Nanobody design against a DUF4248 protein from Larkinella terrae

The target was a DUF4248 domain-containing protein from Larkinella terrae, possibly just one domain of it.

Target sequence: MVTTMKKQGPGFRKKVNLFEYDPNRIAFETAYKSFGRSHRQIARQEFCKIHGIQEHTFRAKLCGVQKTYEREAQWMQLFDPYTQAMA

Starting nanobody: QVQLQESGGGLVQAGESLRLSCAASGGPLSKHPSGWFRQAPGKEREFVASIGAQGIPRYAMDFVKGRFTISRDNSKNTLYLQMNSLKPEDTAVYYCAARRRSDRSSPGGGKIYWGQGTQVTVSS

In silico complex, binder last:
Amino acid sequence: MVTTMKKQGPGFRKKVNLFEYDPNRIAFETAYKSFGRSHRQIARQEFCKIHGIQEHTFRAKLCGVQKTYEREAQWMQLFDPYTQAMA
Amino acid sequence: QVQLQESGGGLVQAGESLRLSCAASGGPLSKHPSGWFRQAPGKEREFVASIGAQGIPRYAMDFVKGRFTISRDNSKNTLYLQMNSLKPEDTAVYYCAARRRSDRSSPGGGKIYWGQGTQVTVSS
Repeated sequence: MVTTMKKQGPGFRKKVNLFEYDPNRIAFETAYKSFGRSHRQIARQEFCKIHGIQEHTFRAKLCGVQKTYEREAQWMQLFDPYTQAMA
Repeated sequence: QVQLQESGGGLVQAGESLRLSCAASGGPLSKHPSGWFRQAPGKEREFVASIGAQGIPRYAMDFVKGRFTISRDNSKNTLYLQMNSLKPEDTAVYYCAARRRSDRSSPGGGKIYWGQGTQVTVSS
């Protein structure tokens, strides 16, 4: 007898990342993706350095697995990739 | 540290223009990324525009691009936001912000300095 996989019952919800619709995550991702590819790399590297996090944590913030705080979104909105190029 | 003071807000009719100013003291804006945010009643503070040390602007969402222009006058250490074709949806308190520059001489690049805000009200 082939056992069918249990169907999800009434009220089953799709797994979503806890912070997927958080306004700070959306603002953070929007600012980050406003940069071209090479500038995104600089923004990511500087963000991780200043905030003391690893790159996998950065990606978790982008997709909403981890919380992005308002000042982190604002940091990205105020990021200037050309400051690093002039150093 | 850096202190920011906004001015130029007020009550205007839809379709009119305003220019906001943000005078800075305690450090040169030419060395700190800076920008404008706004907060409407009952809403989260949202990004409007920023300008980097080289004077290159960035704008939030396409609907403000083309109506709003950010600029900086380094000799006056003042940031500006020119707002044209104002709509009632632009009604908000507008805040000036500057991010502390971080390099080997000035650590602490995560801190943001805020002005007290200036009210803009656009009536229909």

The site centred on the target's helical residues Q74 to L78, continuing through loop residues F79 and D80 to Y82 and T83, with S34 and F35 alongside. The nanobody met it with all three CDRs and framework residues F37, F47 and W114. Numbering is sequential along each chain, without an antibody scheme.

All structures and binding changes were computed, and none was checked by measurement. Every mutation was made in the nanobody, on the best design so far, called the template.

Mutant 1. Following G52→K, Q54→N and I56→L, predicted binding was reduced. In CDR2, K52 packed against target D80, which glycine had only grazed, and N54 still touched target Y82, but L56 lost isoleucine's contact with that ring. Contact with target T83 passed from binder R101 to P33. The lost packing may have outweighed the lysine's new contact.

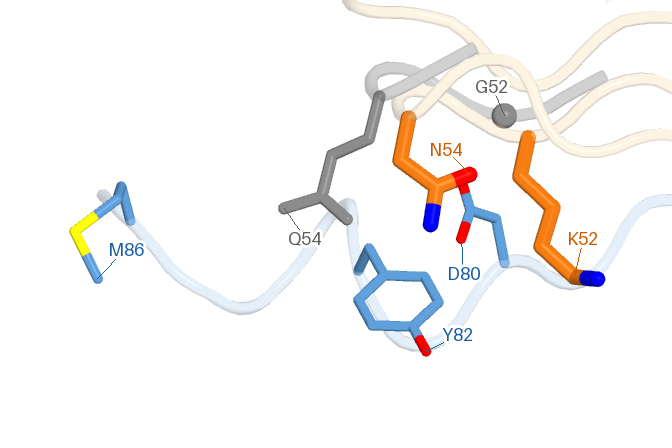
Q54→N and G52→K near target D80, Y82 and M86, with old side chains gray, new ones orange and target residues blue. Here and below, any dashes link polar atoms that lie close in one sampled model; the text counts only contacts that most of the models share.

Mutant 2. Compared with the template, R58→K with G110→L was predicted to bind more weakly. R58, in CDR2, had packed on target F35 and hydrogen-bonded to target S34 and the backbone of M76, Q77 and F79. Lysine kept the charge but, lacking arginine's branched array of donors, only the bonds to M76 and Q77. New packing by CDR3's L110 on target I50 and H51 apparently did not compensate.

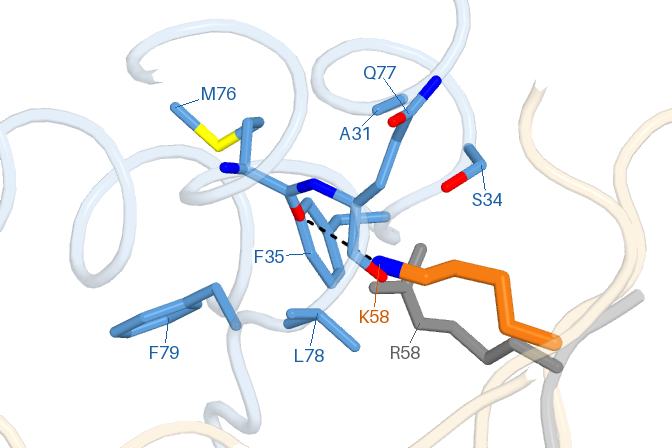
R58→K beside target S34, F35, M76, Q77 and F79.

Mutant 3. Together, G35→D, Q54→L and A97→V were predicted to be highly detrimental. No reliable complex emerged, leaving no new contacts to read. Binder G35 and A97 had both lain just within reach of target L78, and Q54 had rested on Y82. Larger side chains may have crowded the leucine, and aspartate would be a poor neighbour for it.

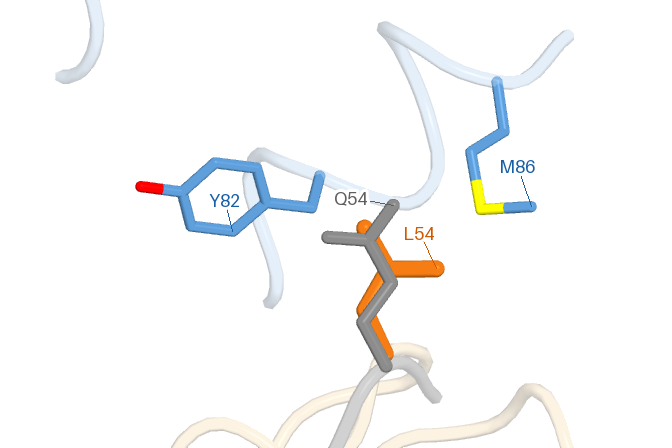
Q54→L near target Y82 and M86, with the mutant laid onto the template's pose.

Mutant 4. With P33→V and R58→V, the modelled grip was looser than before. V33, in CDR1, kept proline's contact with target D80 and added L78. The short, nonpolar V58, however, lost all of arginine's hydrogen bonds, a plausible cost. The pose shifted, with binder R99 gaining a bond to the target L78 backbone and R101 leaving target T83.

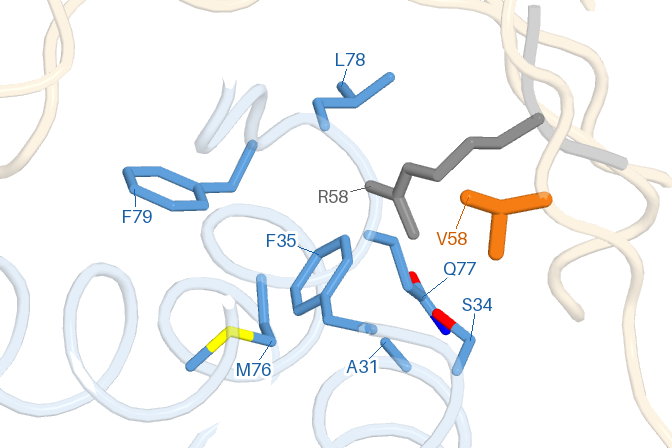
R58→V beside target S34, F35 and M76 to F79.

Mutant 5. When R58→F and I112→W were made, the nanobody was expected to bind far worse. It could not be placed with confidence. Phenylalanine had no donors to replace those of R58, and tryptophan may have been too large where CDR3's I112 had fitted against target Q74 and L78.

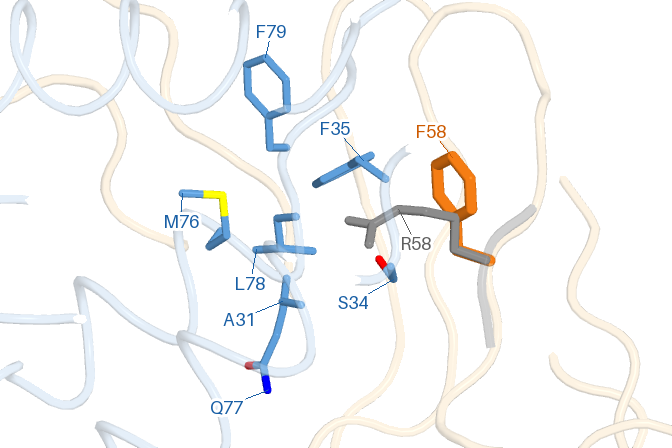
R58→F near target S34, F35 and M76 to F79, overlaid on the template's pose.

Mutant 6. After G35→M and I112→Y, computed binding fell sharply. Again there was no dependable structure. Both mutations added bulk at positions facing target L78, so crowding was a reasonable inference, though either could have been responsible.

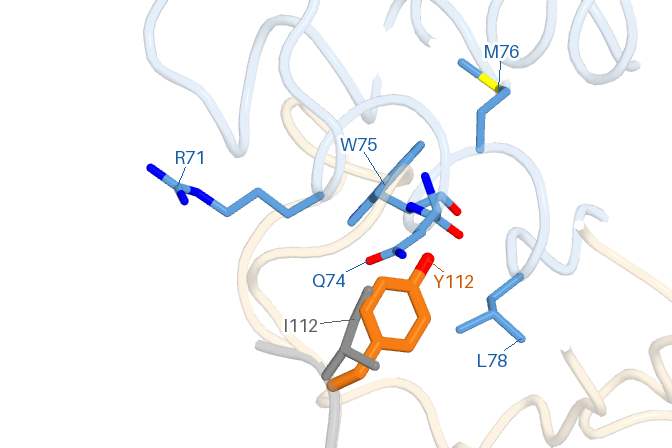
I112→Y near target Q74, W75 and L78, with the mutant placed in the template's pose.

Mutant 7. Against the template, S50→L with I112→V came out much weaker in the prediction. The binding geometry was unresolved. Leucine could not donate the hydrogen bond that binder S50, in CDR2, had made to the target Q77 backbone, and valine offered less surface than isoleucine to target Q74 and L78.

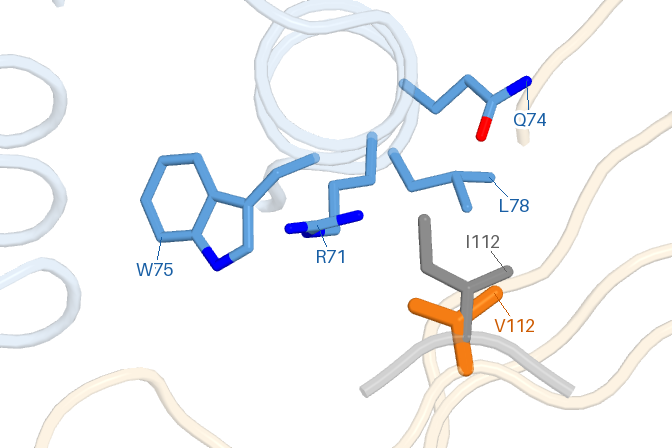
I112→V beside target Q74, W75 and L78, superposed on the template's pose.

Mutant 8. For predicted binding, G35→L with S102→Y was very damaging. No trustworthy pose was found. Binder S102, in CDR3, had made no stable contact, so suspicion fell more on CDR1 position 35. All three replacements of that glycine had accompanied large losses, although none was tested alone.

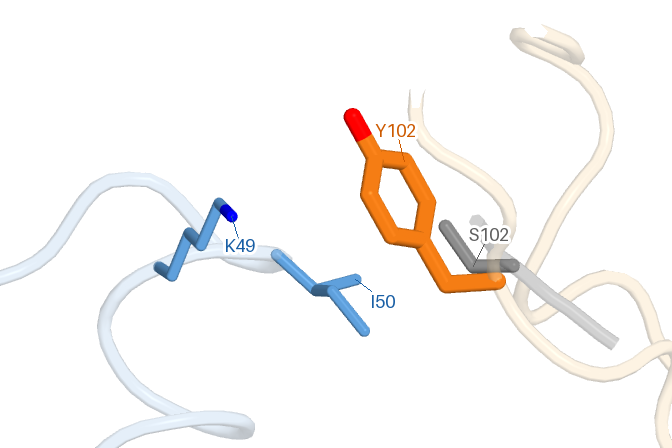
S102→Y near target K49 and I50, with the mutant set onto the template's pose.

Mutant 9. The S34→A, G109→F mutant had a looser predicted hold than the template. Binder position 34 only brushed target L78, before and after. In CDR3, G109 had hydrogen-bonded through its backbone to target W75, whereas F109 lost that bond and merely skimmed target I50. The loop may have needed glycine's conformational freedom there.

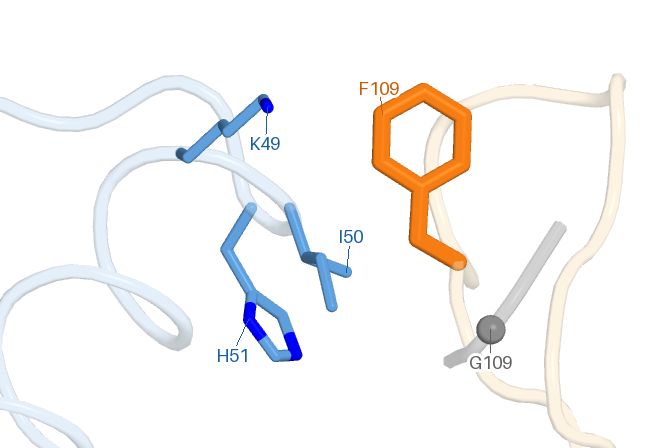
G109→F near target K49, I50 and H51.

Mutant 10. Once H32→Y and R101→T were introduced, the nanobody was expected to bind better. The contacts did not explain why: neither histidine nor tyrosine at CDR1 position 32 touched the target steadily, and CDR3's T101 packed on target T83 as arginine had. This mutant became the template.

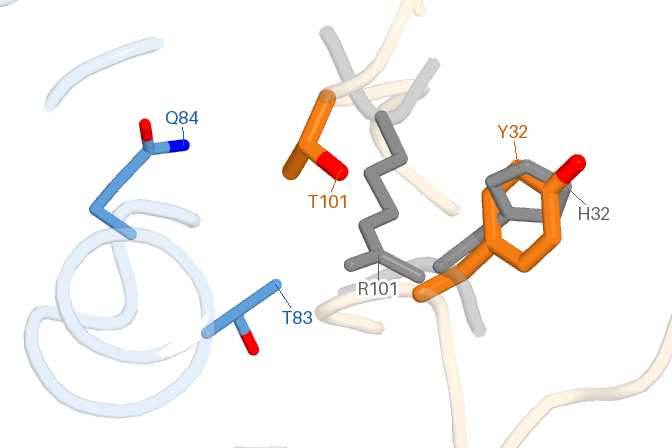
R101→T and H32→Y, shown with target T83 and Q84.

Mutant 11. Following P33→S, Q54→S and G110→Y, predicted binding was enhanced. S33 exchanged proline's packing on target D80 for packing on L78 and a hydrogen bond to its backbone. S54 traded contact with target Y82 for side-chain and backbone bonds to D80, whose carboxylate suits a small donor. Y110 filled space that glycine had left open, packing on target I50, H51, R71 and W75 and hydrogen-bonding to H51 and R71. Binder G108 also gained a backbone bond with target I50 and R58 packed on target Q77, while T101 left target T83. No single mutation could be credited, and all three were carried forward.

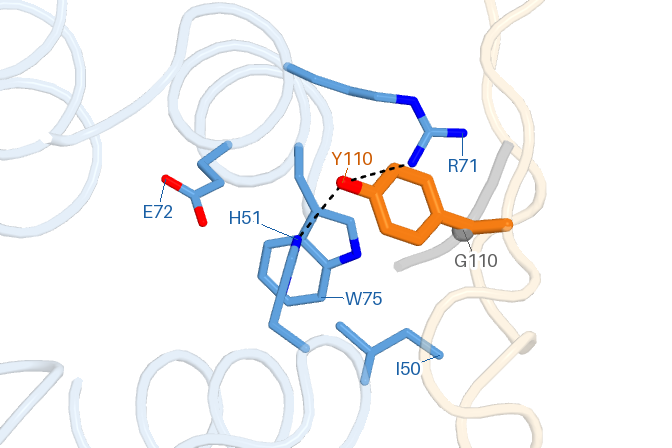
G110→Y among target I50, H51, R71, E72 and W75.

Mutant 12. Relative to the template, R58→Y, R99→E and K111→G gave roughly equivalent predicted binding. Y58 replaced arginine's network with a bond to the target A31 backbone and packing on A31, S34 and Q77. E99, in CDR3, still packed on target W75 and L78, its hydrogen bond moving from the L78 backbone to that of F79, so positive charge seemed unnecessary there. K111 had hardly touched the target. Binder S50 gained packing on target L78, but F37, G108 and Y110 each lost a contact. Gains and losses may have cancelled, and the template was kept.

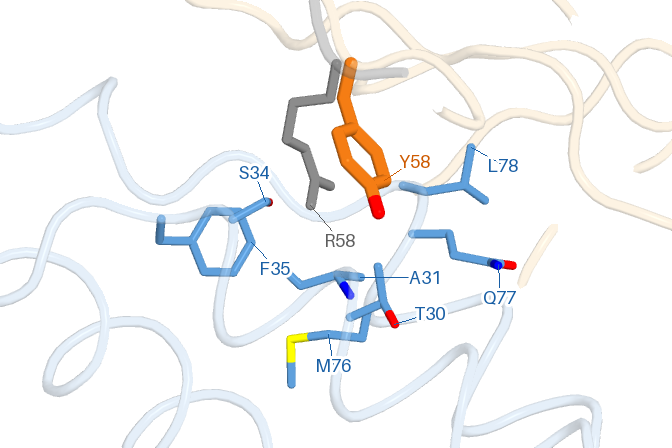
R58→Y beside target A31, S34, F35 and Q77.

Mutant 13. The pair S50→D and I56→L was detrimental to modelled binding. L56 retained contact with target Y82 this time, but D50 lost serine's bond to the target Q77 backbone. A carboxylate cannot donate to a backbone carbonyl, which may explain the loss. Binder R58 also stopped packing on target Q77, and Y110 lost a bond to target R71.

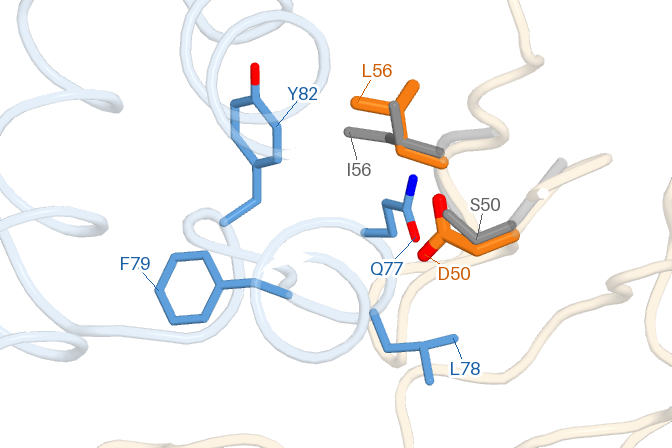
S50→D and I56→L near target Q77, L78, F79 and Y82.

Mutant 14. With R58→N and R99→F, the computed grip was about as tight as before. N58 scarcely reached the target, and Y110 lost a bond to target R71. F99 gave up arginine's backbone bond but packed on target W75, L78 and F79, while binder S50 gained contact with L78. Better hydrophobic packing may have offset the missing R58 network, so that arginine was evidently not indispensable. The template stayed.

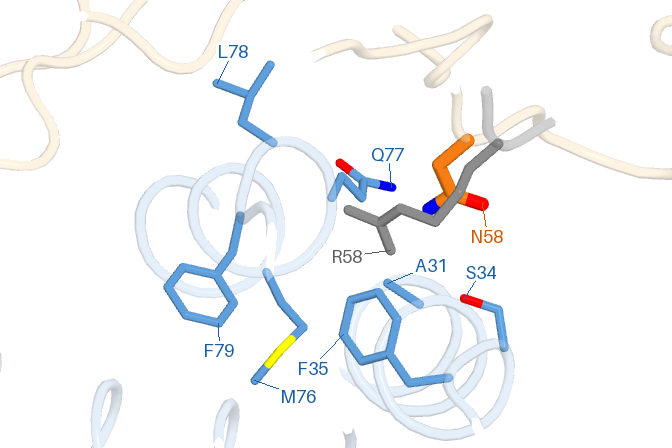
R58→N near target S34, F35 and Q77.

Mutant 15. If G52→R and Y110→V were made, the prediction was for far worse binding. V110 still touched target I50 and H51, but lost tyrosine's hydrogen bonds and its reach to R71 and W75. R52 packed on target D80 and P81, while binder S54 lost both bonds to D80 and I56 left target Y82. As in mutant 1, a long side chain at 52 may have displaced its CDR2 neighbours.

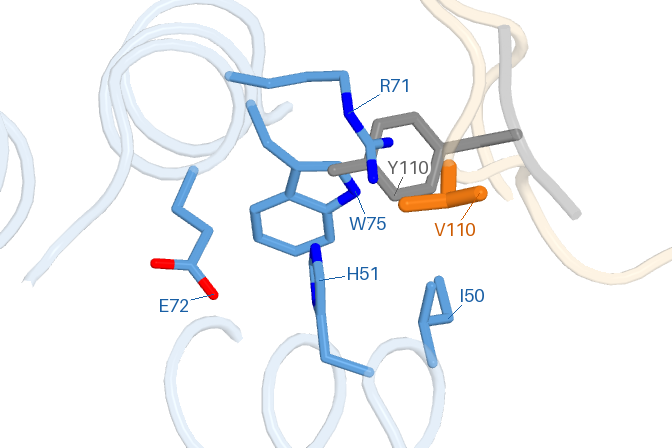
Y110→V among target I50, H51, R71 and W75.

Mutant 16. Following A53→R and R99→L, predicted binding improved. R53, in CDR2, kept alanine's backbone bond to target D80 and added no contact. L99 lost arginine's bond to the target L78 backbone but still packed on W75 and L78, a greasy surface that plausibly preferred leucine to a charged residue. Packing on target L78 was gained by binder S50 and lost by S33. Both mutations were kept, their separate effects unknown.

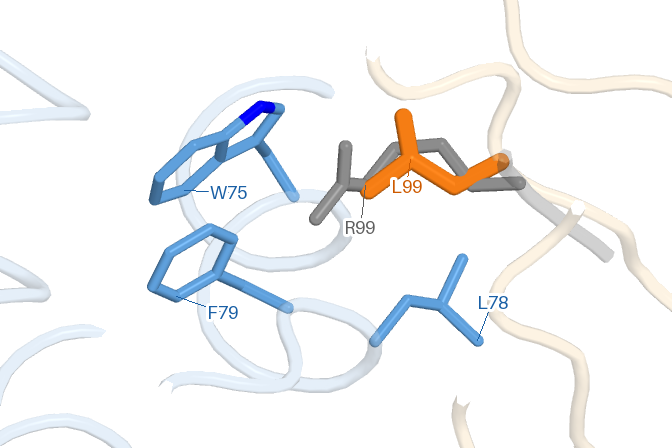
R99→L against target W75, L78 and F79.

Mutant 16 was the best design overall, with a confidently modelled interface and far better predicted binding than the start. It carried H32→Y, P33→S, A53→R, Q54→S, R99→L, R101→T and G110→Y.

Final nanobody: QVQLQESGGGLVQAGESLRLSCAASGGPLSKYSSGWFRQAPGKEREFVASIGRSGIPRYAMDFVKGRFTISRDNSKNTLYLQMNSLKPEDTAVYYCAALRTSDRSSPGGYKIYWGQGTQVTVSS

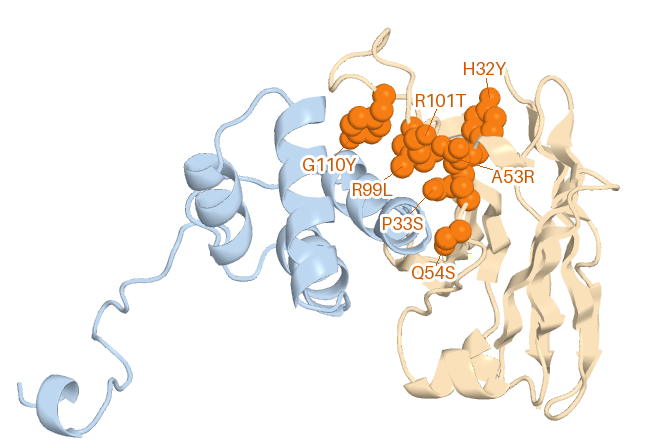
The whole final complex, with the target pale blue, the nanobody pale orange and side chains that differ from the start as orange spheres.

The predictions favored hydrophobic cover over target Q74 to L78, supplied by binder F37, F47, L99, I112 and W114, and a large aromatic able to hydrogen-bond, Y110, against target I50, H51, R71 and W75. They favored small donors at binder 33, 50 and 54, facing the target's L78 backbone, Q77 backbone and D80 respectively, with I56 on target Y82. Arginine at 58 tied target S34 to the M76–F79 backbone, and its replacement broke even only in mutants that also changed R99.

Since mutations always came in groups, the warnings were inferences too. The predictions argued against replacing binder G35, G52 or G109 with larger residues, putting leucine or aspartate at 50, resizing I112 or shrinking Y110.